# Substitutions in a minibinder against a bacterial DinB-like domain-containing protein

The target is a DinB-like domain-containing protein from bacteria.

Target sequence: MKLISKPLKAEYAPYAAMYIDLLPDDGRILNHLQENLENSIEFIRSLPEEKLTVPHAEREWTIKEILVHIIDDERIYCYRALRFARNDATELPGFEQDEYVPYSGANGRNLQDIIEELIAVRKATITFFKSVDEEALLKTGIGSGNRMSVRAAAYHIAGHELHHINSIKENYL

Starting binder sequence: SELVEEFRSQMRAMVRLLLHDPRADRYMQQFHENYIADNPDLSEEELEELREILEDAIELRRELMKR

Backbone model:
Amino acid sequence: MKLISKPLKAEYAPYAAMYIDLLPDDGRILNHLQENLENSIEFIRSLPEEKLTVPHAEREWTIKEILVHIIDDERIYCYRALRFARNDATELPGFEQDEYVPYSGANGRNLQDIIEELIAVRKATITFFKSVDEEALLKTGIGSGNRMSVRAAAYHIAGHELHHINSIKENYL
Amino acid sequence: SELVEEFRSQMRAMVRLLLHDPRADRYMQQFHENYIADNPDLSEEELEELREILEDAIELRRELMKR
């Protein structure tokens, strides 16, 4: 797939390094988005059903809540990337992920339906970033008070998924 | 200083992003270490301010999780 160089540190707010640093500096972010999704689905499908709605500890999210949060974050960051790529300088509001999750209904959802949504959103993400030319990939904007370039959003989306899948592997099993 | 205020802003963002993450303290501590490494000209006073901001952020997250 099309190569998109890893963003320079100046292109994103420092907090985002915890996500972006999880990706290699090989320009293959679109391939990583696809391969990471395939690996995540294989891993999630291997989990016992009874574990999917049990939080690691009191007031921590369940695995289904984490998965729906990954989907929500991807939609929001792809939306931000879209606006920045269209040269829209409007500062975009944040979203309160801890306020979204209680209203997601994630724990009552069928796992297959959640996986189908993740696949659909990822396909939209990949086809969007394939369409963005080199000049637009470098455009920056502000979301929740934080600077981010269009290409940094692609890496942020991928790293955010890896971050949460690693949490499930490390702390929920 | 600008560096201290940037660190404060980013730490507040991480408290919100990691609120329900069991690894939150580890990630906030790693961010602190990396920020110092990326900004080698920080004064001793600024280094102490960063430490205090980190401790306050860990405490804040802990308090928010009780609610």

All structures and binding outcomes described here are computational estimates, and none has been measured.

## Binder helix 2 and target K9

The first mutant, D38->Y in helix 2 of the binder, leaves predicted affinity essentially unchanged. The aspartate forms a salt bridge with target K9, whereas the tyrosine only grazes that lysine, which suggests that the charge pair contributes little. The starting design remains the parent sequence, the best design so far and the one to which each new substitution is applied.

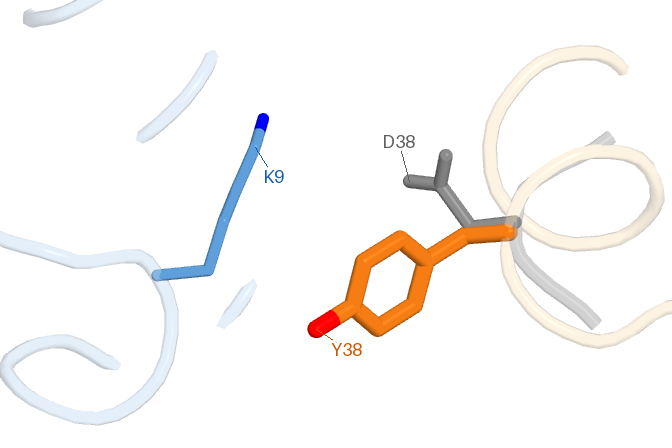
Binder substitution D38->Y beside target K9, with the old side chain in gray, the new one in orange and the target residue in blue. Throughout, dashed lines are the polar contacts of just the one model drawn; a bond that most other predictions lack is treated as absent in the text.

## The target surface around P14 and Y15

With Q10->M in binder helix 1, predicted affinity decreases sharply. In the parent sequence, Q10 lies against target A13, P14 and Y15 and forms hydrogen bonds to target N146 and the backbone of Y15. Methionine has a similar length but no amide, so lost hydrogen bonding is a plausible cause. The mutant cannot be placed reliably on the target, and its own contacts are unknown.

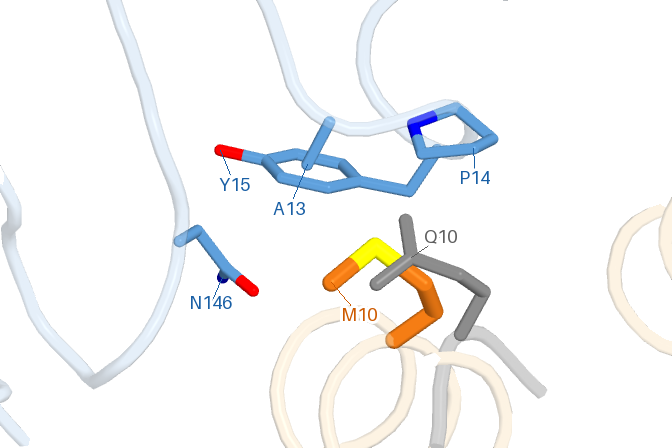
Binder substitution Q10->M with target A13, P14, Y15 and N146.

The Q10->I mutant also underperforms the parent sequence in silico by a wide margin, and its binding mode is uncertain. Isoleucine branches close to the main chain and has no polar group to offer the backbone of target Y15. Both its shape and its chemistry may suit the site poorly.

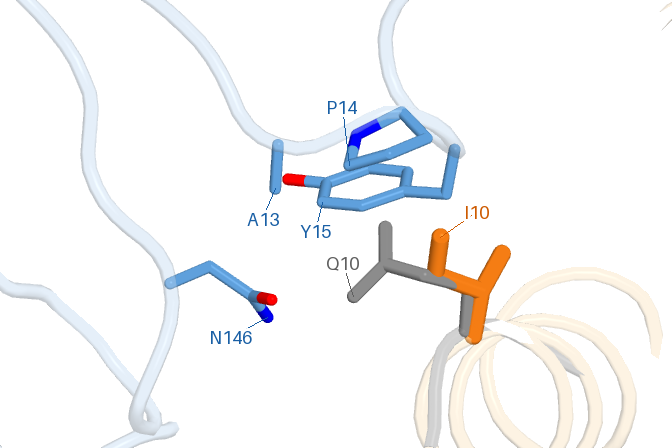
Binder substitution Q10->I, overlaid on the parent pose, near target A13, P14, Y15 and N146.

Removing the side chain with Q10->G causes a large decrease in predicted affinity. No dependable complex emerges, but glycine can reproduce neither the packing nor the side-chain hydrogen bonds of glutamine. Its flexibility may also weaken binder helix 1.

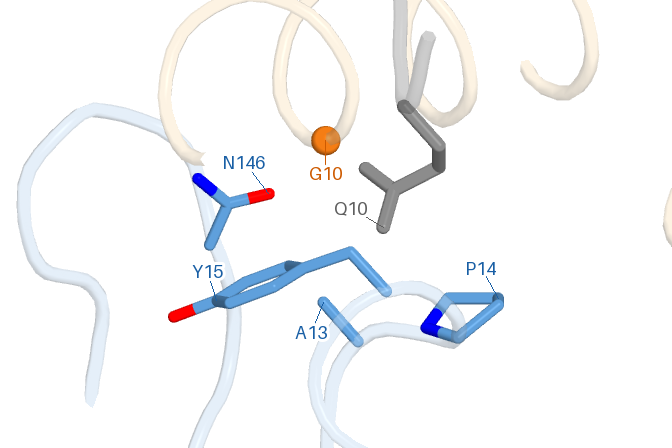
The site of binder substitution Q10->G, with target A13, P14, Y15 and N146.

For Q10->R, predicted affinity falls far below that of the parent sequence, with no well-defined pose. Arginine can donate hydrogen bonds, so that ability alone appears insufficient. Its extra length and positive charge may be hard to accommodate where glutamine meets the target backbone, and Q10 is retained.

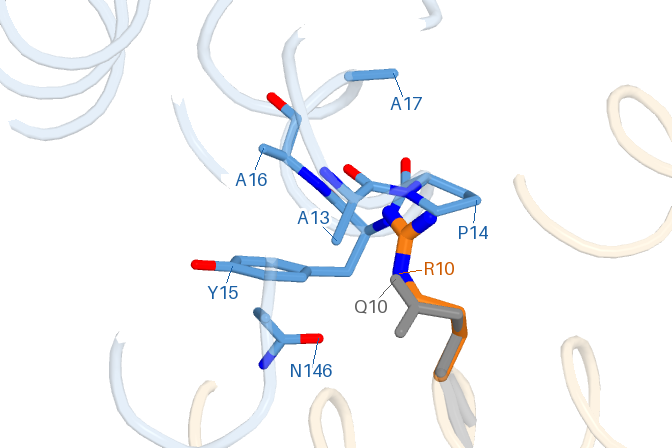
Binder substitution Q10->R, superimposed on the parent pose, with target A13, P14, Y15, A16, A17 and N146.

One helical turn away, the binder mutant E6->R strongly underperforms in silico. The glutamate rests against target P14, while the arginine mutant has no trustworthy placement. That packing contact alone does not explain so large a loss, although reversing the charge could disturb the local electrostatics.

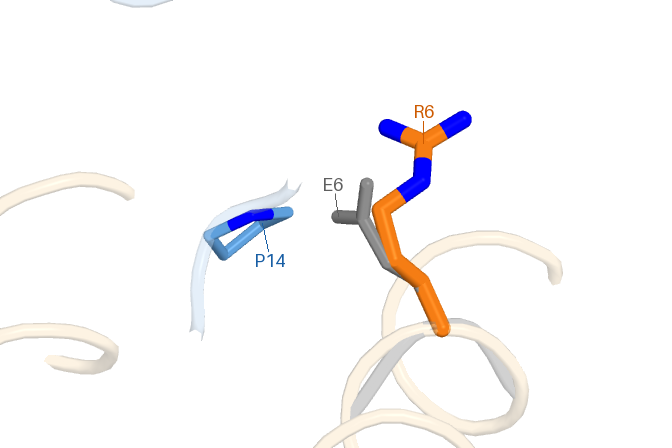
Binder substitution E6->R, overlaid on the parent pose, beside target P14.

Predicted affinity decreases steeply with F31->N in binder helix 2. The phenylalanine contacts target P14, and aromatic rings generally pair well with the ring of proline. The mutant complex is unresolved, but a small polar asparagine probably cannot supply the same nonpolar cover. The parent sequence keeps F31.

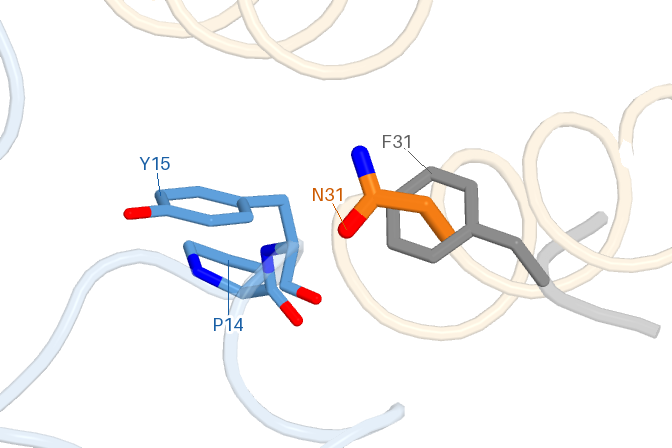
Binder substitution F31->N with target P14 and Y15.

The binder substitution E6->T greatly decreases predicted affinity and again leaves the pose undetermined. Because threonine is neutral, charge reversal cannot account for both results at this position. A shared explanation may be the loss of glutamate itself, with its negative charge and its fit against target P14, and E6 stays.

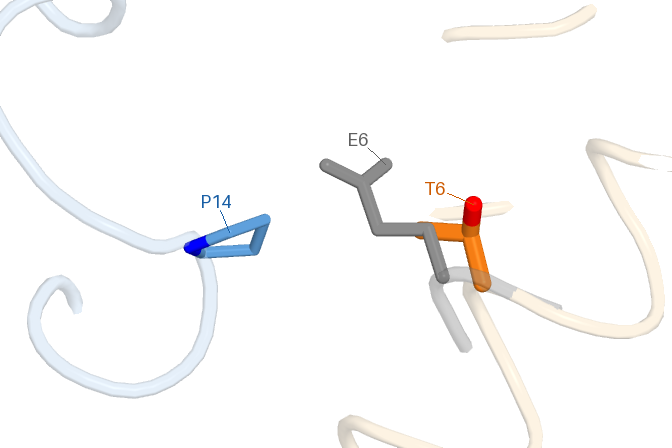
Binder substitution E6->T next to target P14.

Introducing an aromatic ring with Q10->F yields a binder that underperforms markedly in silico. Its contacts cannot be assigned with confidence. Phenylalanine could in principle pack against target P14 or Y15, but it adds bulk and cannot replace the glutamine's hydrogen bond to the Y15 backbone.

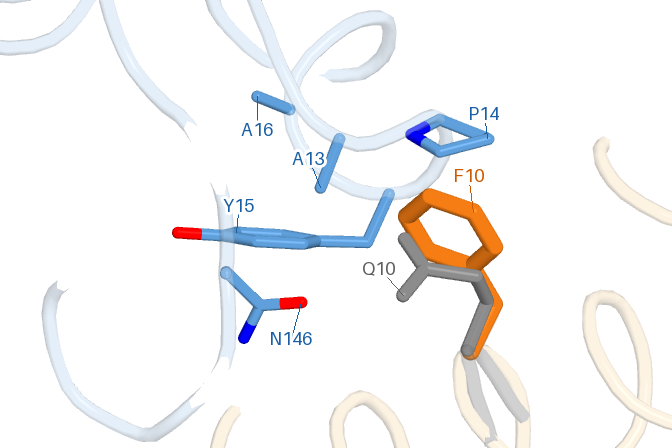
Binder substitution Q10->F, placed on the parent pose, among target A13, P14, Y15, A16 and N146.

The related mutant Q10->Y likewise shows a large decrease in predicted affinity and no reliable binding mode. Tyrosine carries a hydroxyl, but at the far end of a rigid ring, where it is probably badly placed to reach the backbone of target Y15. The parent sequence is still the starting design.

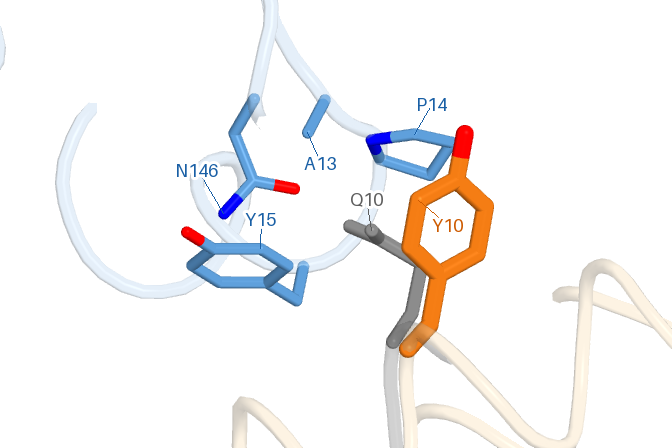
Binder substitution Q10->Y with target A13, P14, Y15 and N146.

## Target M18, H163 and E96

With Y27->L in binder helix 2, predicted affinity increases. The tyrosine lies against target H163, whereas the leucine meets target M18, a flexible nonpolar partner well suited to an aliphatic side chain. Elsewhere, binder Y35 gains contact with target P14, and binder L17 loses contact with target M18. The benefit may therefore come from broader repacking as well as from the leucine itself. L27 is carried forward in the new parent sequence.

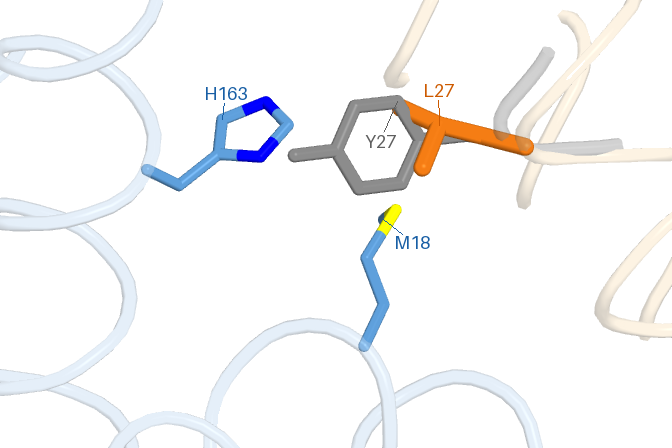
Binder substitution Y27->L with target M18 and H163.

Against this parent sequence, R16->N in binder helix 1 underperforms severely in silico. The arginine forms a salt bridge with target E96, which the shorter, uncharged asparagine cannot make. The mutant gives no credible pose, but the result suggests that this charge pair matters much more than the one at target K9. R16 is kept.

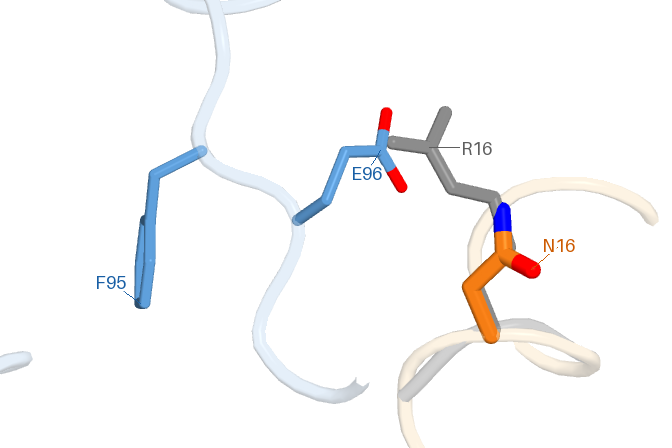
Binder substitution R16->N, overlaid on the parent pose, near target F95 and E96.

## The interface margins and target Y15

The L3->E mutant, near the binder's amino terminus, performs on a par with the parent sequence in silico and is not adopted. Neither residue makes a persistent contact with the target. The salt bridge between binder R16 and target E96 disappears from this model at no evident cost, so the effect of R16->N may involve more than that bridge alone.

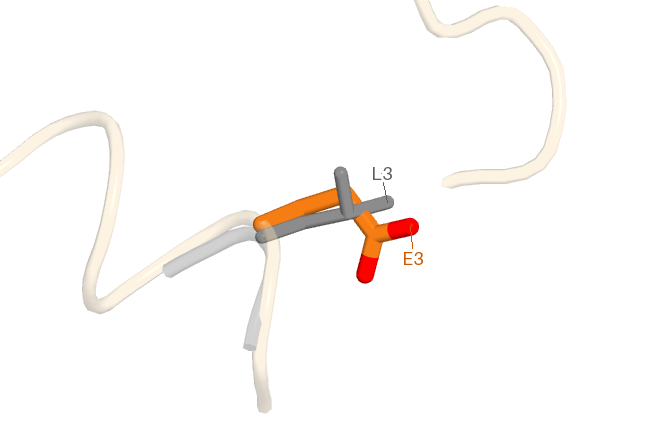
Binder substitution L3->E, with no target residue close enough to be drawn.

Predicted affinity holds roughly steady with the binder substitution Q10->S. Serine keeps the hydrogen bond to the backbone of target Y15 and still packs against that residue, while giving up the contacts with target A13, P14 and N146. The binder's own A13 and M14 both gain contact with target Y15, and binder L27 loses contact with target M18.

Serine is the only tolerated replacement among those tried at binder position 10. This suggests that the site needs a neutral, polar side chain of modest bulk that can reach the target backbone, and that the bond to N146 is dispensable or can be offset by nearby packing. The parent sequence retains Q10.

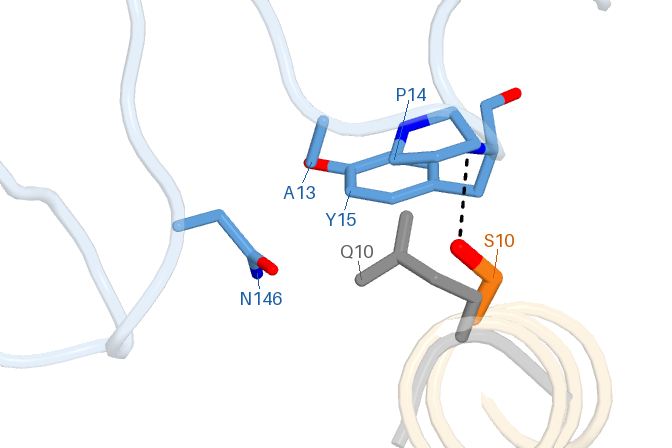
Binder substitution Q10->S with target A13, P14, Y15 and N146.

The K66->A mutant, at the end of binder helix 3, outperforms the parent sequence in silico. In that parent the lysine only brushes target R59, and the alanine has no lasting target contact, so the contacts do not explain the gain. Removing a positive charge near R59 may relieve repulsion, or alanine may stabilize the helix. A66 joins L27 in the parent sequence.

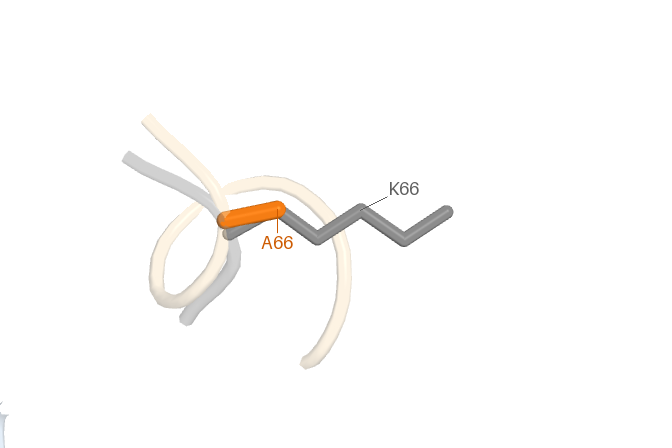
Binder substitution K66->A, with no target residue near enough to appear.

An increase in predicted affinity follows A13->M in binder helix 1. The alanine makes no consistent contact with the target, whereas the longer methionine reaches target Y15. Binder M14 also gains contact with Y15, and binder L17 with target Y19. A flexible, sulfur-containing side chain fits well against an aromatic ring, and fuller nonpolar packing around these tyrosines is a likely source of the gain. M13 is carried forward.

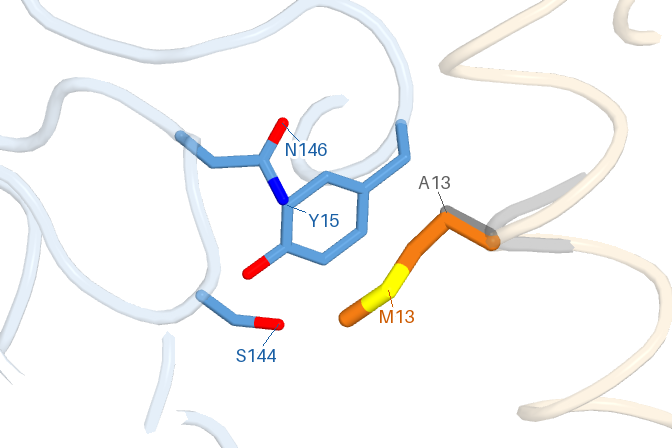
Binder substitution A13->M with target Y15, S144 and N146.

## The interface as a whole

The best design overall combines Y27->L, K66->A and A13->M. It far outperforms the starting design in silico, and its interface is predicted with confidence.

Final binder sequence: SELVEEFRSQMRMMVRLLLHDPRADRLMQQFHENYIADNPDLSEEELEELREILEDAIELRRELMAR

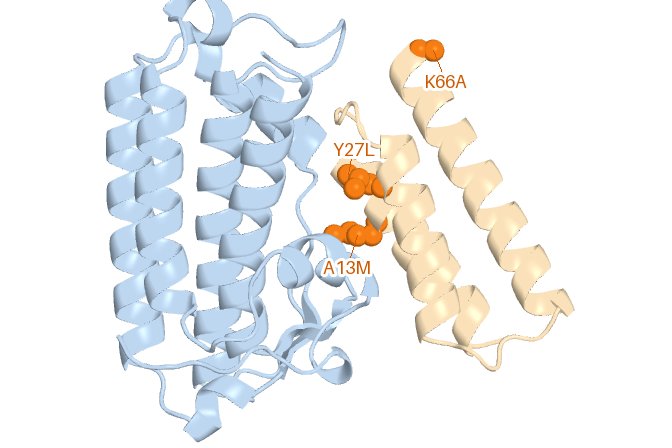
The final complex, with the target in pale blue, the binder in pale orange and the side chains introduced by A13->M, Y27->L and K66->A as orange spheres.

The predictions favor a binder that covers target P14, Y15, M18 and Y19 with nonpolar side chains. Aromatic F31 and Y35 of the binder meet P14, while binder M13, M14 and L17 gather around Y15, with L17 also reaching Y19. Binder M14, L18 and L27 cover target M18. Methionine is preferred to alanine at binder position 13, and leucine to tyrosine at position 27. Near target R59, alanine is preferred to lysine at binder position 66.

Among the binder's polar positions, the predictions favor glutamine or serine at 10 to hydrogen-bond with the backbone of target Y15, and arginine at 16 opposite target E96. They also favor glutamate at 6, which touches target P14 and, in the final model, forms a salt bridge with target R147. The binder loop from L19 to R23 adds contacts with target residues including W61, D98 and H163, and binder R26 pairs with target E170, but these positions are untested.

The changes to avoid, according to the predictions, are glycine or a nonpolar, aromatic or long cationic side chain at binder position 10, arginine or threonine at 6, and asparagine at 16 or 31. Positions 3 and 38 appear more permissive, each accepting the one substitution tried with little change in predicted affinity.